Substitutions in a minibinder against a Granulosicoccus thioredoxin-like protein

The site on this thioredoxin-like fold domain-containing protein from Granulosicoccus mixes leucines and a phenylalanine with acidic side chains, across helices and a loop. A binder has to cover the nonpolar surface without stranding charged or hydrogen-bonding groups away from water.

Target sequence: MLPELILYFREGCHLCEDMEQLLGELLEPDTFHLTRVDIDEDPVLRERYNVRVPVLSLVRLSQNRGSETGAHLEPIAVRSIADLPSDDEQIVLSEHFLDLEAVREALASYNRKLLAACTSPAE

Starting minibinder, 93 residues: SRLVERMLRIGFYRIVMAQKRKPGGGLSQETLIRLARARDYALQVARERGGDLSPEELLEIFRRAARRESDDPEEVERMVAAMEEVVELALAQ

Structure prediction before any mutation:
Amino acid sequence: MLPELILYFREGCHLCEDMEQLLGELLEPDTFHLTRVDIDEDPVLRERYNVRVPVLSLVRLSQNRGSETGAHLEPIAVRSIADLPSDDEQIVLSEHFLDLEAVREALASYNRKLLAACTSPAE
Amino acid sequence: SRLVERMLRIGFYRIVMAQKRKPGGGLSQETLIRLARARDYALQVARERGGDLSPEELLEIFRRAARRESDDPEEVERMVAAMEEVVELALAQ
């Protein structure tokens, strides 16, 4: 399962368009999923991100539900605004201007953690 | 044109990253945000004019936009100098 990046954006924001276009042009294709979130669709999102957009985050691997019966790191799937991660379920990689090196390092770290979780003895 | 806009976007990205690497002498993040806003305005004006502006015309529109973002003449000149570099990179493509 590919890492999930979330781009928090606003319509009419050229920096937001820049970040999305640069992600598509400069990152290797098919190495991530991108979810676009329009902050103006939800007052809580607007309050949180109003002057911060664009914000690019990575959805963390989850450790929930596995602590007692089988501890595994699992990707968190984001399907709607109601399913958006809380602050501790995501890591901000860039604000305003894409930092490609930071994004590449975060994706590499994510994939290393995912691989280690899949190959670790559970017991 | 959309090609020119794309080339300016990539050139702008390169200048922003170069500013972050300058020891003690790069543009502040606040100045970079103002620079980006001025670029956005200049691109909007260029699009409204059909997108057939000379580099000099684009830079003049940008200079006016930079003065709208900053009351500090020294900051405005630093913003204009950075954008001149962006345009030069785009033209070398």

Every structure and binding effect described here is computed, not measured. Each candidate is made from the template, meaning the best design so far.

Candidate 1. Binding after M7R and L43W is predicted to be stronger. Neither binder position, in helix 1 and helix 2 respectively, keeps a steady contact with the target before or after. The contacts therefore do not explain the gain, and neither substitution can be credited alone. Both enter the template.

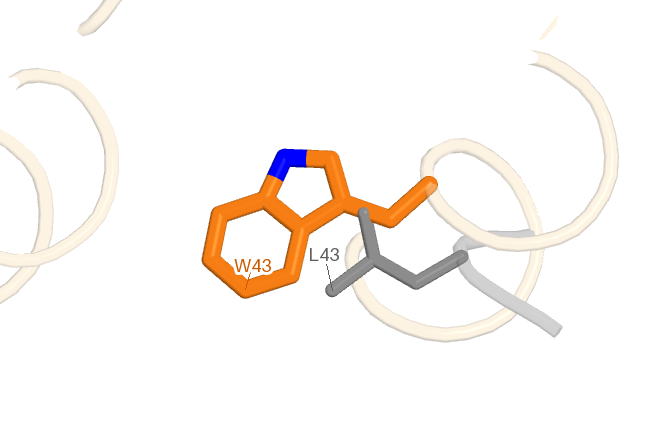
Binder substitution L43W, old side chain gray and new orange, with no target residue (blue in close-ups) near enough to draw. These views use one predicted model apiece and draw its polar contacts as dashes; the text goes by what most predictions agree on, which may be fewer bonds.

Candidate 2. The computed verdict on M17Q is improved binding. In helix 1, methionine only grazes target F97, L98 and D99, whereas glutamine hydrogen-bonds to the backbone of L98. An amide of similar reach probably helps by turning a loose contact into a directional one. Q17 is carried forward.

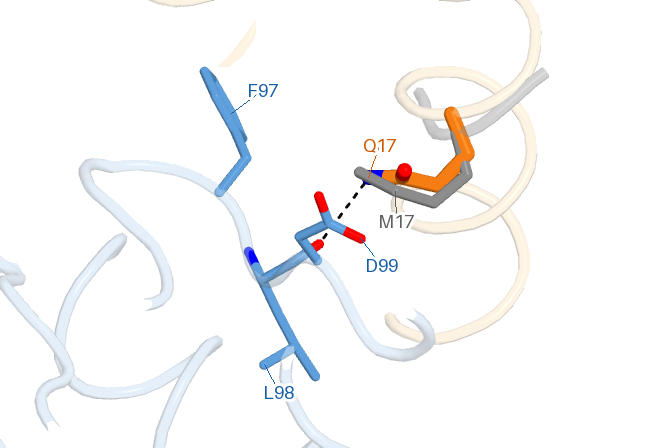
M17Q beside target F97, L98 and D99.

Candidate 3. The modelled grip of the Q17H, D40L variant loosens. Histidine rests against target E101 and gives up the L98 backbone bond, while L40 in helix 2 lies against target H14 as aspartate does. Binder R9 switches its salt bridge from target D18 to E25, binder R21 gains one to E101, and binder Y13 leaves L98. The lost hydrogen bond may matter, but the substitutions are not separated. The template stands.

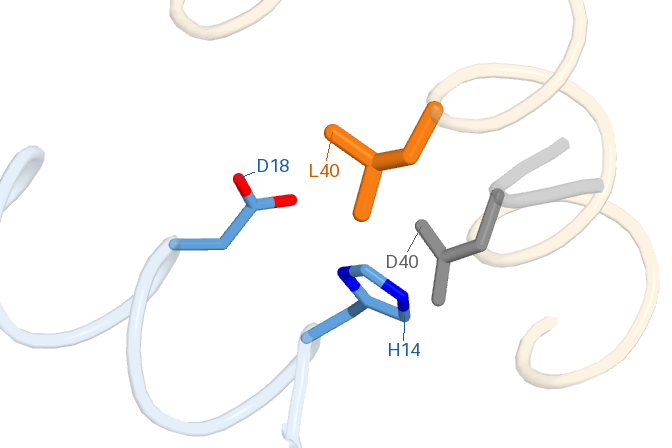
D40L with target H14 and D18.

Candidate 4. If I33A is engineered into the binder, the target is expected to find it a much looser partner. Isoleucine in helix 2 sits against target H96 and F97, and alanine holds neither. Binder Q29 also loses its hydrogen bond to H96. A bulky nonpolar side chain seems to seat this helix on the loop, so I33 stays.

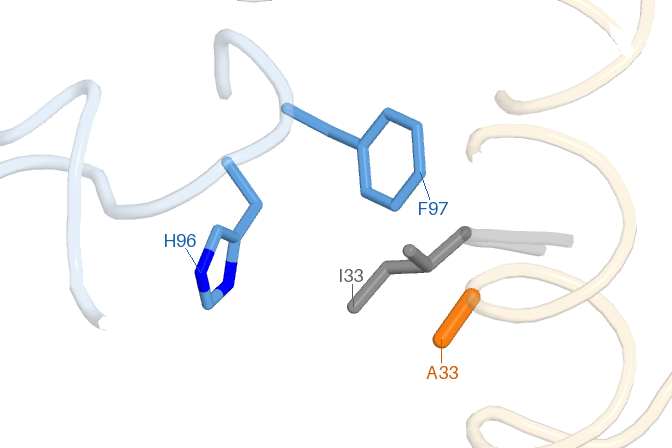
I33A opposite target H96 and F97.

Candidate 5. Predicted binding after F12Q is much weaker. The helix 1 phenylalanine lies against target F97, but the variant cannot be placed reliably on the target, so its contacts are unknown. A polar amide is plausibly a poor replacement for contact between two aromatic rings. F12 is retained.

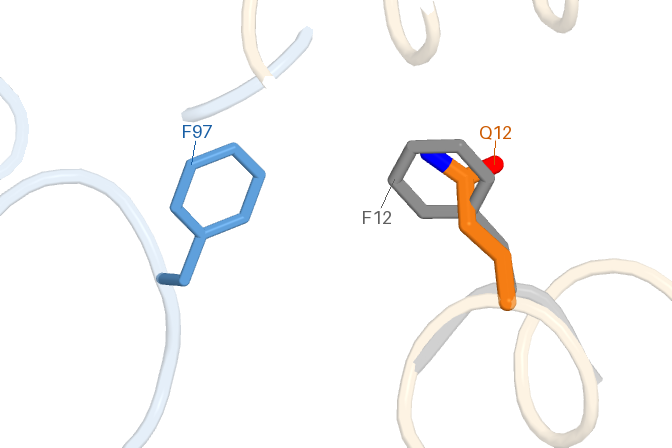
F12Q near target F97.

Candidate 6. For Q17Y, the predicted verdict is reduced binding. Tyrosine leans on target E101 and hydrogen-bonds to it, and binder R21 gains a salt bridge to target D99, but the L98 backbone bond is gone. As with histidine, a ring directed toward E101 apparently fails to repay that loss. The template keeps Q17.

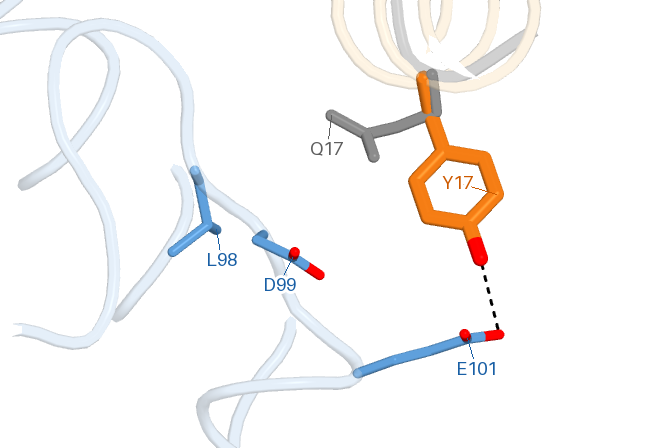
Q17Y with target L98, D99 and E101.

Candidate 7. With I10F and K20N, both in helix 1, the computed grip loosens. Isoleucine skims target L22 and L26, while phenylalanine settles against both and against E25. Asparagine loses lysine's faint contact with target F97, and binder R9 comes off target L22. The larger ring may crowd R9, although K20N could also be responsible. Neither is kept.

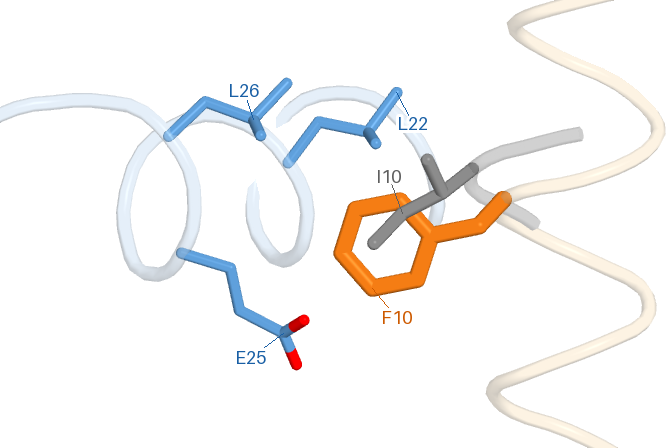
I10F facing target L22, E25 and L26.

Candidate 8. Built with I10M and L32F, the binder is predicted to be a far looser partner. Methionine engages target L22 and L26 more fully than isoleucine, and position 32 in helix 2 meets target F97 with either side chain. These contacts do not account for the drop. The template is unchanged.

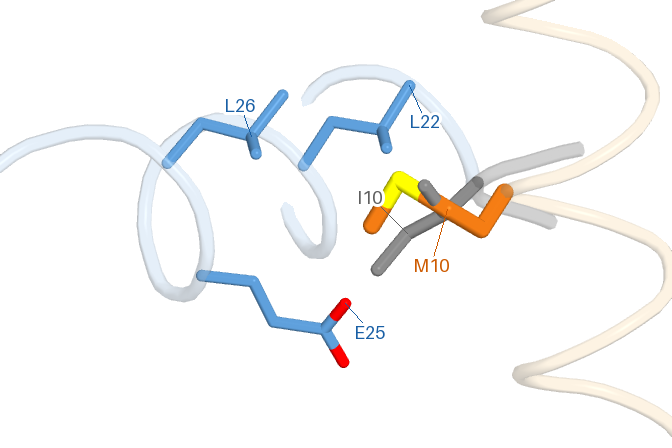
I10M beside target L22, E25 and L26.

Candidate 9. Binding after R9H and Q17Y is computed to be much weaker. In the template, R9 of helix 1 runs along target D18, Q21 and L22 and forms a salt bridge with D18, while Q17 bonds to the target's L98 backbone. The variant has no dependable bound arrangement. Q17Y alone costs less, suggesting that the short, mostly neutral histidine adds to the damage. Both are discarded.

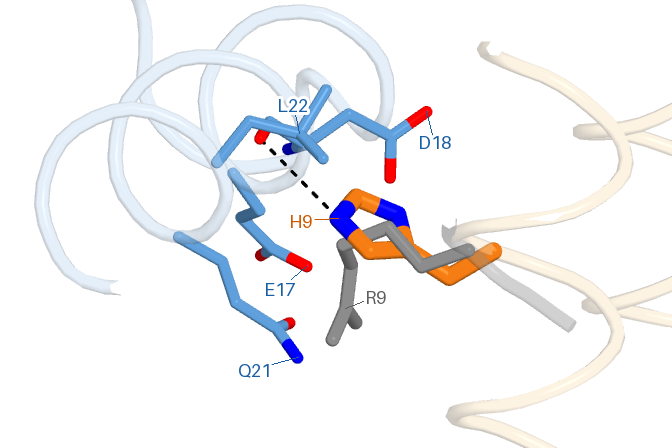
R9H with target E17, D18, Q21 and L22.

Candidate 10. The modelled verdict on Y13K is sharply reduced binding. Tyrosine in helix 1 covers target L22, L26 and L98, and the lysine variant's placement is uncertain. Burying a charge among leucines is costly, which is a likely explanation. Y13 remains in the template.

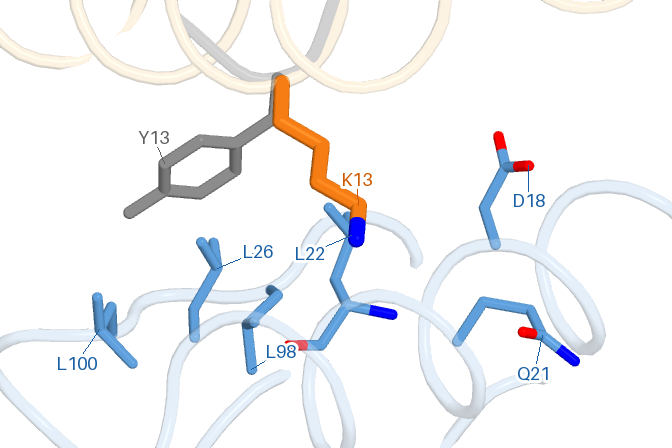
Y13K laid onto the earlier design's pose, with target residues including L22, L26, L98 and L100.

Candidate 11. The predicted grip of the G11A, Y13F, K20R variant tightens. All three sit in helix 1, where position 11 has no steady target contact either way. F13 keeps tyrosine's leucine contacts and adds target L100, perhaps because a ring without a hydroxyl suits this nonpolar patch. R20 hydrogen-bonds to the backbone of target F97, a residue that lysine only brushes. Binder R9 gains a salt bridge to target E25, while binder Q17 loses its L98 bond. The credit cannot be divided, and all three join the template.

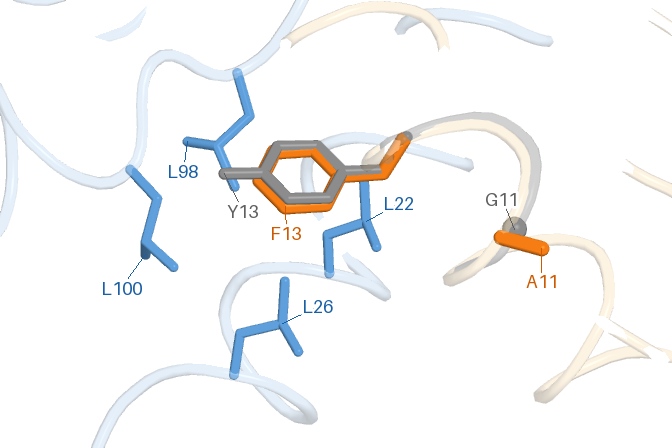
Y13F and G11A with target L22, L26, L98 and L100.

Candidate 12. If R9H and R39N are introduced, the target is expected to find a much looser partner. In the template, R9 pairs with target E25, and R39 in helix 2 pairs with target D18. The variant yields no trustworthy model of the complex. Removing two positive charges opposite these acids is a plausible cause, and both arginines stay.

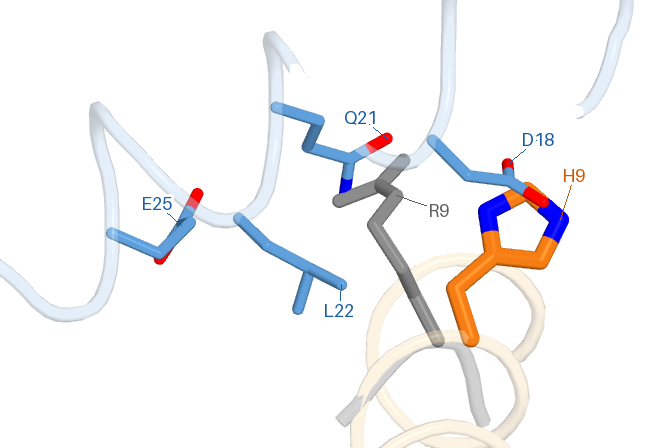
R9H near target D18, Q21, L22 and E25.

Candidate 13. Binding after I15V and L91A is modelled as stronger. Both substitutions shorten nonpolar side chains, in helix 1 and helix 4 respectively. Neither position holds a lasting target contact in either form, so the interface offers no direct explanation. The pair is carried forward.

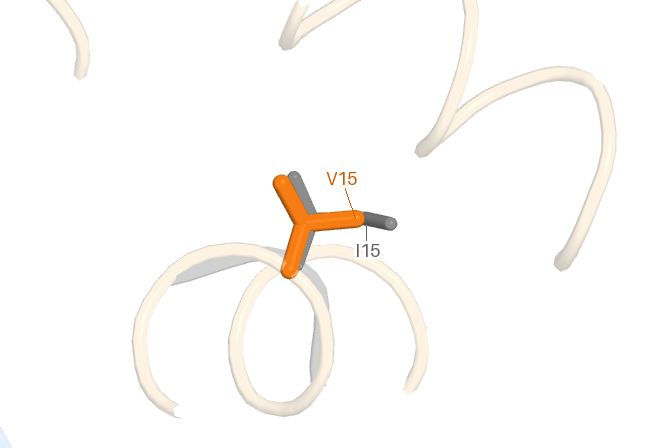
I15V, with no target residue close enough to draw.

Candidate 14. The computed verdict on R9H with R21I is greatly reduced binding. H9 still lies against target D18, Q21 and L22, but lacks arginine's hydrogen bond to Q21 and salt bridge to E25. Further along helix 1, I21 loses the contact with target E101, while binder R20 picks up target D99. Lost charge complementarity may be the cause, at either position or both. Neither substitution is adopted.

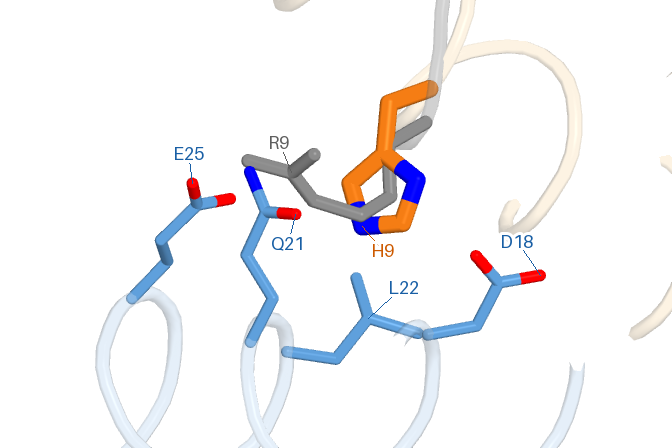
R9H alongside target D18, Q21, L22 and E25.

Candidate 15. The R39Y variant's predicted grip loosens markedly. Tyrosine replaces the salt bridge to target D18 with a hydrogen bond and rests on target H14 and L15. Binder D40 gains bonds to the backbone of both, and binder W43 reaches H14. At the target loop, however, binder R20 and Q29 lose their hydrogen bonds and I33 leaves F97. The binder seems to shift toward H14 at the loop's expense. R39 is retained.

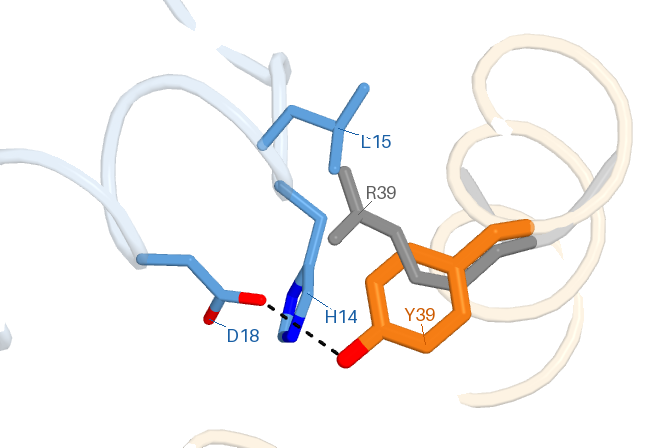
R39Y with target H14, L15 and D18, the old binder laid onto the new pose.

Candidate 16. Given Q29K and I33A in helix 2, the binder is predicted to become a much looser partner. Lysine only grazes target H96, to which glutamine hydrogen-bonds, and alanine keeps just a trace of contact with target F97. Binder R9 moves its salt bridge from target E25 to D18. I33A alone is already costly in an earlier template, and K29 evidently does not rescue it. The template stands.

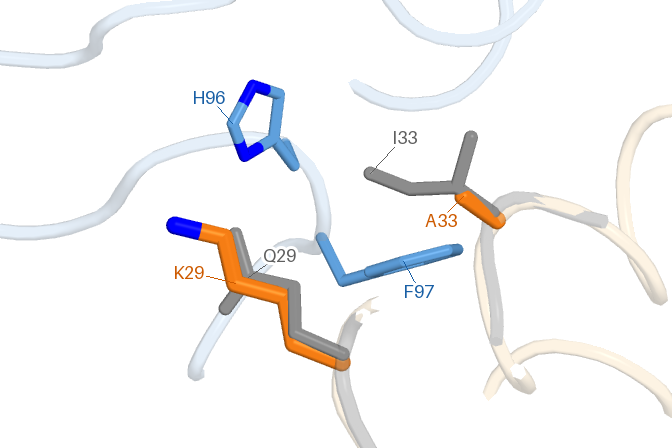
Q29K and I33A opposite target H96 and F97.

The best design overall is candidate 13, which carries M7R, G11A, Y13F, I15V, M17Q, K20R, L43W and L91A. It is predicted to bind far better than the start, and its interface is modelled with confidence.

Final sequence: SRLVERRLRIAFFRVVQAQRRKPGGGLSQETLIRLARARDYAWQVARERGGDLSPEELLEIFRRAARRESDDPEEVERMVAAMEEVVELAAAQ

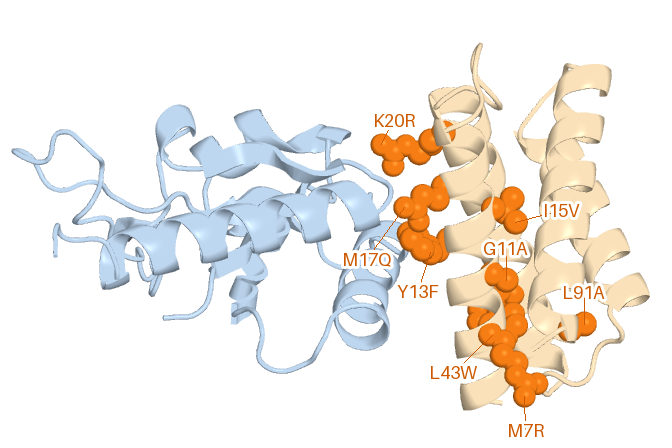
The final complex, target pale blue and binder pale orange, with side chains that differ from the start as orange spheres.

For this target, the predictions favor nonpolar cover in two places. Binder F13 lies over target L22, L26, L98 and L100, with I10 beside it on L26. Binder F12, V16, L32, I33 and A36 surround target F97, where single substitutions support a ring at position 12 and bulk at 33.

Around these patches, the predictions favor long polar side chains: binder R9 and R39 facing target E25 and D18, R21 near target E101, R20 bonding to the F97 backbone, and Q29 bonding to H96. Glutamine is the best-performing residue tried at binder position 17, although its backbone bond does not persist in the final design.

The predictions argue against a charge in the leucine patch, small or polar replacements for binder F12 and I33, rings at position 17, and removal of the interface arginines. Added contact is not enough in itself, since variants that touch more of the target at positions 10 and 39 are still predicted to bind more weakly.